Target, the C-terminal domain of bacterial protein YjdM: MAEDRRVWKDAFGNELKDGDSVTAIKDLKVRGSSSVVKVGTKVKNIRLSEGDHDIDCKIEGFGAMQLKSEYIKKA

Starting antibody Fv: VH: QVQLVQSGAEVKKPGASVKVSCKVSGYTLTDLNTHWVRQAPGKGLEWMGGFYSVDDIIIYAQKFQGRVTMTEDTSTDTAYMELSSLRSEDTAVYYCATEPTDDDEELSDVPWGRGTLVTVSS VL: QSALTQPPSASGSPGQSVTISCTGTSSDVGYIGDVSWYQQHPGKAPKLMIYEVSKRPSGVPDRFSGSKSGNTASLTVSGLQAEDEADYYCSSDPGPDDLMVFGTGTKVTVL

A model of the two together, with the target as the first chain:
Amino acid sequence: MAEDRRVWKDAFGNELKDGDSVTAIKDLKVRGSSSVVKVGTKVKNIRLSEGDHDIDCKIEGFGAMQLKSEYIKKA
Amino acid sequence: QVQLVQSGAEVKKPGASVKVSCKVSGYTLTDLNTHWVRQAPGKGLEWMGGFYSVDDIIIYAQKFQGRVTMTEDTSTDTAYMELSSLRSEDTAVYYCATEPTDDDEELSDVPWGRGTLVTVSS
Amino acid sequence: QSALTQPPSASGSPGQSVTISCTGTSSDVGYIGDVSWYQQHPGKAPKLMIYEVSKRPSGVPDRFSGSKSGNTASLTVSGLQAEDEADYYCSSDPGPDDLMVFGTGTKVTVL
């Protein structure tokens, strides 16, 4: 079985790797703080995740978070 | 009426992991933000993180980053929190708590879960 | 990690009022954003009493009121009743690395 050879891709099909820089391609709404990660927000040094969420990252103003790769673009 | 039903108490050894579940009924999980909060015996409430459903974002409190994983199964309306590398100081009651994703929705009497006691002892 | 500071205890006789403060760090203004207050009886889960500083969920009596001034939020419980004896916690968004933090807790005793 080859199911553990996952390839992570951004919203445009570009392959992602640990340490990549990405940007948000839409506003991402967070509740509890009434805060929004704005489109164009840059995120450096991502880590890829095997779970349902593709991206581990840290964003200033929000702390450590997980996102889906469909909401980001490789820089 | 919204109900949050949590899994039963667990006893774990140091170094193990625990996965606590929180089943939501009376509401659709994707219409809720779900928070996990713990309380050590005789201590206060401690936020561990939240699952924000509008754009499917998970945010972890810095203290727990790297040890906590929060997931949801929308087919069963069940939220999960897994805490790894357990230590004796992780002994606590673990609560799930929800809020509507819609800012304009008046908070109804949406209770917290009743809590799940996790005991970590050698 | 930042905590919101509350007095450890407060007390009043039946029918009186108590006010519980919830203060961010002394160097920070405005870190108390959306403030919620929770009531917790022994062995029970917390119950939301106040959200968005001063709003009450359905079913919470109007003798529970919230306010905010500067970096301090307050919960006032008027017309104290025996069932108000409980622990009370505030919560707020404290700053850039955590979205939510709970206060240190206040034990209210009804004399």
């Amino acid at each position: 079985m080859a199911e553990d050879r996952r390839v992570w891709k951004d919203a445009f099909g570009n392959e992602l790797k640990d340490g990549d820089s990405v940007t948000a391609i839409k506003d991402l709404k967070v509740r509890g703080s009434s805060s929004v990660v704005k489109v164009g927000t840059k995120v450096k040094n991502i880590r890829l995740s095997e779970g349902d969420h593709d991206i581990d990252c840290k964003i200033e103003g929000f702390g450590a978070m997980q996102l889906k790769s469909e909401y980001i673009k490789k820089a | 009426q919204v109900q949050l039903v949590q899994s039963g108490a667990e006893v774990k050894k140091p170094g193990a992991s625990v996965k606590v579940s929180c089943k939501v009924s009376g509401y659709t999980l994707t219409d809720l933000n779900t928070h996990w909060v713990r309380q050590a015996p005789g201590k206060g409430l401690e936020w561990m993180g939240g699952f924000y459903s509008v754009d499917d974002i998970i945010i972890y409190a810095q203290k727990f980053q790297g040890r906590v994983t929060m997931t949801e199964d929308t087919s069963t309306d069940t939220a999960y929190m897994e805490l790894s590398s357990l230590r004796s100081e992780d002994t606590a009651v673990y609560y799930c708590a929800t809020e509507p994703t819609d800012d304009d929705e008046e908070l109804s009497d949406v209770p917290w879960g009743r809590g799940t006691l996790v005991t970590v002892s050698s | 990690q930042s905590a919101l500071t509350q007095p450890p205890s407060a007390s009043g006789s039946p029918g009186q009022s108590v006010t519980i403060s919830c203060t961010g760090t002394s160097s920070d203004v405005g870190y108390i954003g959306d403030v919620s207050w929770y009531q917790q009886h022994p062995g029970k889960a917390p119950k939301l009493m106040i959200y968005e500083v001063s709003k009450r969920p359905s079913g919470v009596p109007d003798r529970f009121s919230g306010s905010k001034s500067g970096n301090t939020a307050s919960l006032t419980v008027s017309g104290l009743q025996a069932e108000d004896e409980a622990d009370y916690y505030c919560s707020s968004d404290p700053g850039p690395d955590d979205l939510m933090v709970f206060g240190t807790g206040t034990k209210v005793t009804v004399l």

The site was a patch of strands and loops, including target Lys26 to Ser35, His53 and Gly61 to Lys68. The antibody met it mainly through heavy-chain CDR-H2, with heavy-chain Tyr60 pairing backbone to backbone with target Ala64. Numbering runs sequentially along each chain. All structures and binding outcomes here were computed, not measured.

## Mutant 1: CDR-H2 and CDR-L3

The predicted verdict on heavy-chain Y52T and I59L with light-chain D97Y was a steep decline from the starting design. Heavy-chain Tyr52 had rested against target Val30 and Arg31, and heavy-chain Ile59 against target Val30, Phe62 and Met65. Light-chain Asp97 had been peripheral. The mutant had no reliable pose; disturbed hydrophobic packing was a plausible cause.

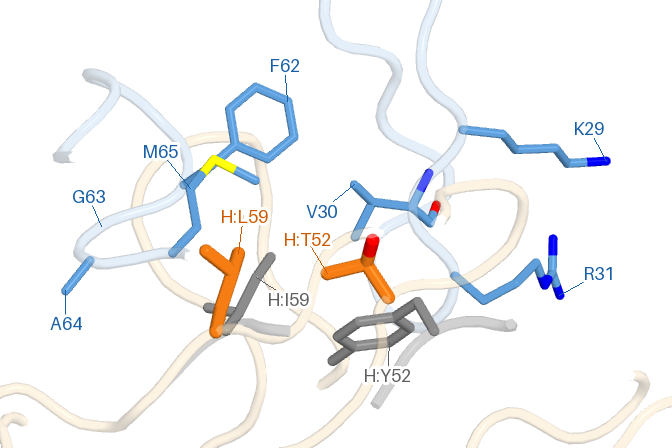
Heavy-chain Y52T and I59L, overlaid on the earlier pose near target Val30, Arg31 and Met65, with old side chains gray, new ones orange and the target blue. The close-ups each come from a single predicted structure, whose polar contacts are dashed; only those that persist from model to model count as bonds in the text.

## Mutant 2: a leucine in CDR-L3

My read on light-chain L99Y was a large probable loss in affinity. The leucine had only grazed target Val30 and Phe62, yet with tyrosine the model could not place the antibody convincingly. Perhaps there was no room for a ring.

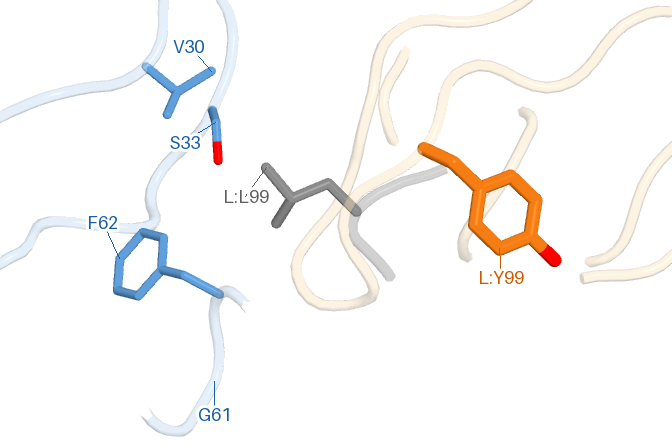
Light-chain L99Y near target Val30 and Phe62.

## Mutant 3: polar and aromatic swaps

Introduced together, heavy-chain D55T and I58W and light-chain L99N badly compromised predicted affinity. Heavy-chain Asp55 had formed a salt bridge with target Lys26 and a hydrogen bond to the target Lys29 backbone. Heavy-chain Ile58 had lain against target His53 and Gln66. With three mutations and no dependable pose, the cause stayed open.

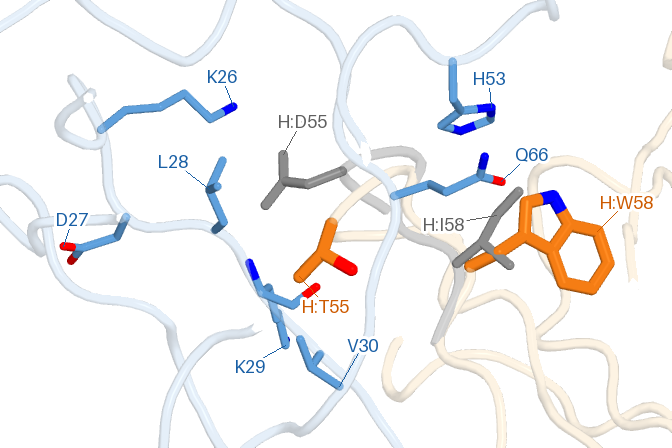
Heavy-chain D55T and I58W, overlaid on the earlier pose near target Lys26, Lys29, His53 and Gln66.

## Mutant 4: an aspartate in CDR-H3

When the binder carried heavy-chain D103S, its expected affinity fell sharply. The aspartate had formed a salt bridge with target Lys29, which neutral serine cannot do. This mutation alone left the pose uncertain, suggesting that the charge pair was an anchor.

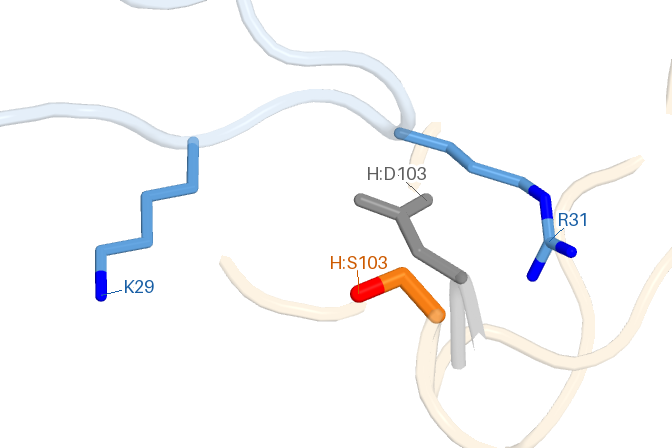
Heavy-chain D103S near target Lys29 and Arg31.

## Mutant 5: along CDR-H2

With heavy-chain D56H, I58V and I59F, modelled affinity dropped far below the incumbent's. Heavy-chain Asp56 had hydrogen-bonded to target His53 and paired with target Lys68. Histidine removed that negative charge, while the other mutations reshaped packing along the target's Met65 and Gln66. Any of them might explain why no clear pose emerged.

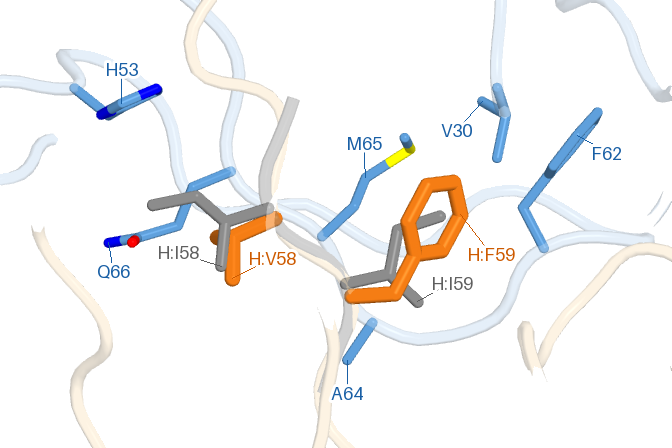
Heavy-chain I58V and I59F, overlaid on the earlier pose near target Phe62, Met65 and Gln66.

## Mutant 6: three nonpolar replacements

The forecast for heavy-chain Y52F and D55L with light-chain L99P was a severe decline. The heavy chain gave up a hydroxyl near target Val30 and the carboxylate that had paired with target Lys26, while proline may have distorted CDR-L3. The complex could not be modelled with confidence, and no mutation could be singled out.

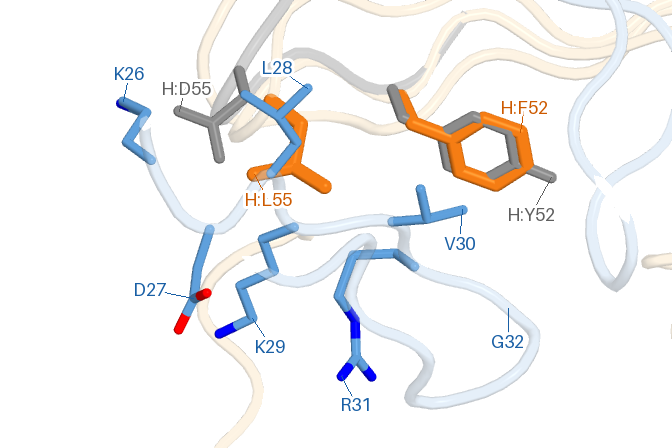
Heavy-chain Y52F and D55L, overlaid on the earlier pose near target Lys26, Val30 and Arg31.

## Mutant 7: CDR-H2 and CDR-H3

I read heavy-chain Y52F, T101A and E106D as a probable gain in affinity. Heavy-chain Phe52 kept target Val30 but let go of target Arg31, which the two new CDR-H3 residues now brushed. Heavy-chain Pro100 gained a backbone hydrogen bond to that arginine, and heavy-chain Asp56 reached target Tyr71, although heavy-chain Asp55 lost its salt bridge. The credit could not be divided, and all three mutations entered the incumbent.

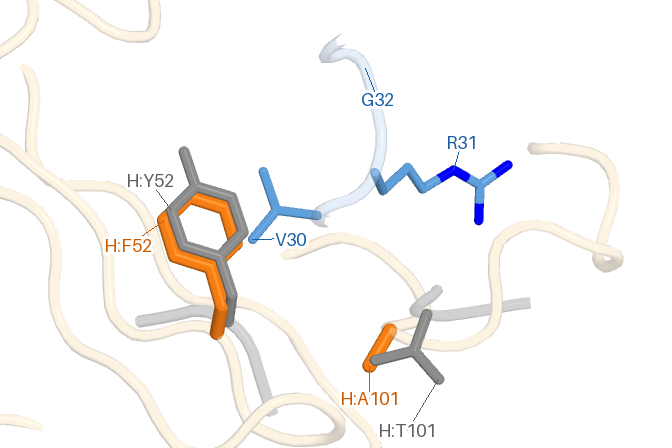
Heavy-chain Y52F and T101A near target Val30 and Arg31.

## Mutant 8: ring size in CDR-H2

Introduced alone, heavy-chain F52W greatly weakened predicted binding. Phenylalanine had sat against target Val30, whereas tryptophan yielded no trustworthy pose. The spot seemed to fit a single ring but not a fused pair.

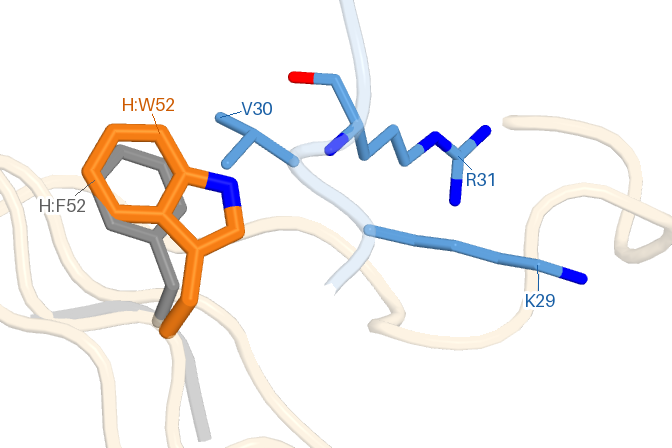
Heavy-chain F52W near target Lys29, Val30 and Arg31.

## Mutant 9: an isomer in CDR-L1

Once the binder carried light-chain I32L, its computed affinity fell. Isoleucine had just reached target Ser34, and leucine made no lasting contact, while heavy-chain Ile59 regained its packing against target Val30. These small shifts did not really explain the loss.

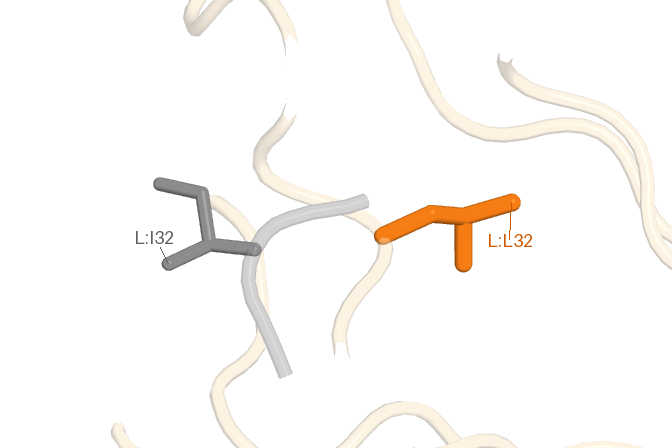
Light-chain I32L, with the old binder overlaid on the new pose and no target residue close enough to draw.

## Mutant 10: a ring and two aspartates

With heavy-chain F51W and light-chain D93S and D97T, predicted affinity plunged. Heavy-chain Phe51 had leaned on target His53, light-chain Asp93 had hydrogen-bonded to target Ser33, and light-chain Asp97 had skimmed target Lys58. No credible pose remained, and either the added bulk or the missing charges could have been responsible.

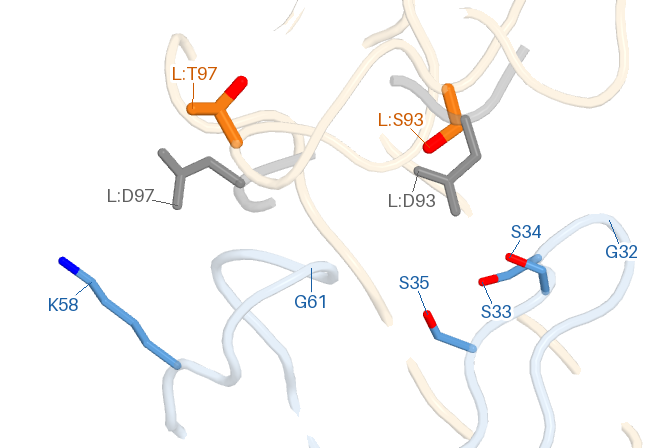
Light-chain D93S and D97T near target Ser33 and Lys58.

## Mutant 11: the base of CDR-H3

The prediction for heavy-chain E99V was a decline from the incumbent. Glutamate had lain against target Arg31, which the shorter, uncharged valine hardly reached. Heavy-chain Asp55 also lost its hydrogen bond to the target Lys29 backbone. Small packing gains elsewhere apparently did not compensate for removing an acid beside the arginine.

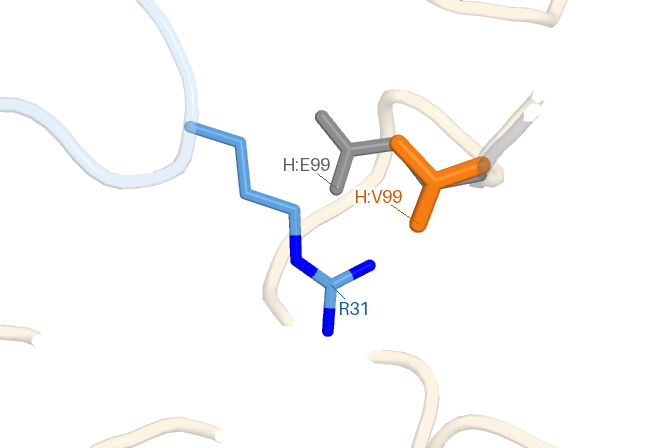
Heavy-chain E99V beside target Arg31.

## Mutant 12: the tip of CDR-H2

Heavy-chain D55Y was, by my reading, a probable gain in affinity. Aspartate had been holding only the target Lys29 backbone, while tyrosine spread across target Lys26, Leu28, Lys29 and Tyr71. Lysines have long hydrocarbon stems, which likely suited the ring.

Heavy-chain Glu99 also formed a salt bridge with target Arg31, and light-chain Leu99 settled against target Phe62. Heavy-chain Asp56 and Pro100 lost their recently gained bonds. The tyrosine was carried forward.

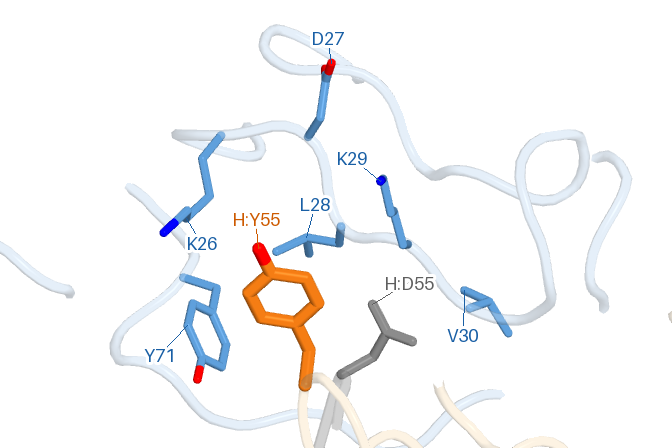
Heavy-chain D55Y among target Lys26, Leu28, Lys29 and Tyr71.

## Mutant 13: three tyrosines

Placed in the binder, heavy-chain D56Y and I57Y and light-chain D93Y cut expected affinity drastically. The two aspartates had formed salt bridges, the heavy-chain one with target Lys68 and the light-chain one with target Arg31. Heavy-chain Ile57 had covered target Met65. Losing both charge pairs while adding bulk may explain why the pose became unreliable.

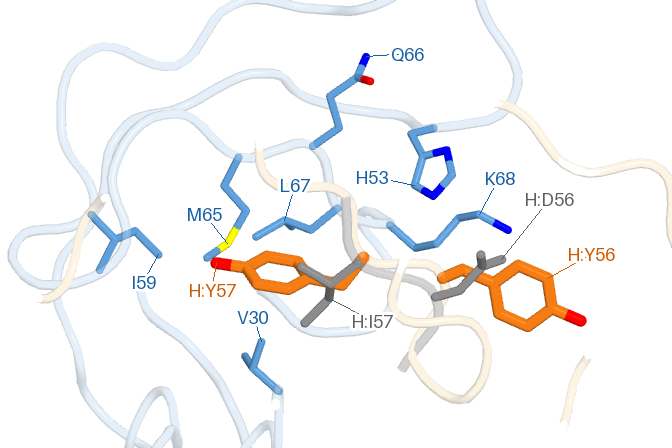
Heavy-chain D56Y and I57Y, overlaid on the earlier pose near target His53, Met65 and Lys68.

## Mutant 14: three loops

When the binder carried heavy-chain L32Y and F52Y and light-chain Y31D, its predicted affinity held about steady. Heavy-chain Tyr52 met target Val30 and Arg31 as phenylalanine had, suggesting that the hydroxyl mattered little. The other two positions made no stable contact before or after. The incumbent stayed.

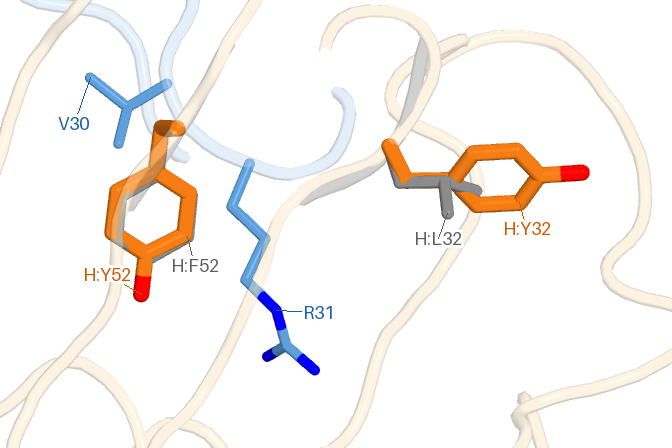
Heavy-chain L32Y and F52Y, with target Val30 and Arg31.

## Mutant 15: CDR-L1 and CDR-L3

With light-chain Y31E, P96K and M100I, modelled affinity rose. Light-chain Ile100 pressed against target Arg31, which methionine had only grazed. Light-chain Lys96 lightly touched target Gly61, where proline no longer had steady contact, and light-chain Glu31 stayed clear of the target. Tighter packing around the arginine was a plausible cause, though no mutant isolated it. All three were kept.

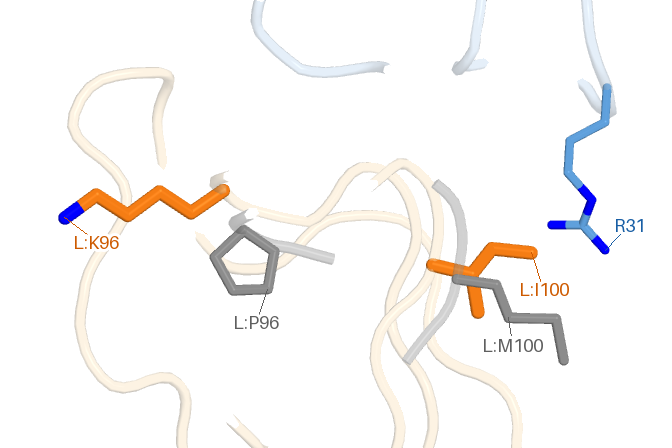
Light-chain P96K and M100I, with target Arg31.

## What the target wanted

Mutant 15 was the best overall, predicted to bind far better than the starting design. It carried heavy-chain Y52F, D55Y, T101A and E106D, plus light-chain Y31E, P96K and M100I.

Final design: VH: QVQLVQSGAEVKKPGASVKVSCKVSGYTLTDLNTHWVRQAPGKGLEWMGGFFSVYDIIIYAQKFQGRVTMTEDTSTDTAYMELSSLRSEDTAVYYCATEPADDDEDLSDVPWGRGTLVTVSS VL: QSALTQPPSASGSPGQSVTISCTGTSSDVGEIGDVSWYQQHPGKAPKLMIYEVSKRPSGVPDRFSGSKSGNTASLTVSGLQAEDEADYYCSSDPGKDDLIVFGTGTKVTVL

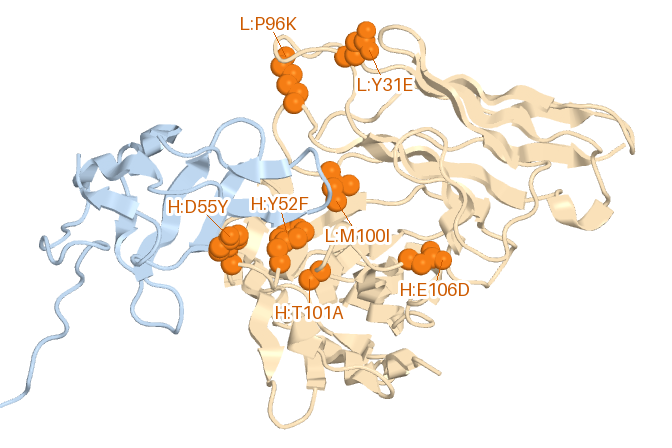
The final complex, with the target pale blue, the binder pale orange and mutated side chains as orange spheres.

The predictions favored acids facing the target's basic residues: heavy-chain Asp103 at target Lys29, heavy-chain Glu99 and light-chain Asp93 at target Arg31, and heavy-chain Asp56 at target Lys68. Only the first two were tested alone.

They also favored well-fitted packing: phenylalanine or tyrosine at heavy-chain 52 over target Val30, tyrosine at heavy-chain 55 across target Lys26 and Leu28, and leucine at light-chain 99 against target Phe62. Heavy-chain Phe51 stayed on target His53, and heavy-chain Ile57 to Tyr60 lined the target strand from Phe62 to Leu67, with isoleucines supplying much of the nonpolar surface.

The changes to avoid were neutralizing those acids, tryptophan at heavy-chain 52, tyrosine at light-chain 99 and leucine at light-chain 32. Every mutant that altered heavy-chain 56 to 59 also fared much worse in the predictions, though each carried several mutations.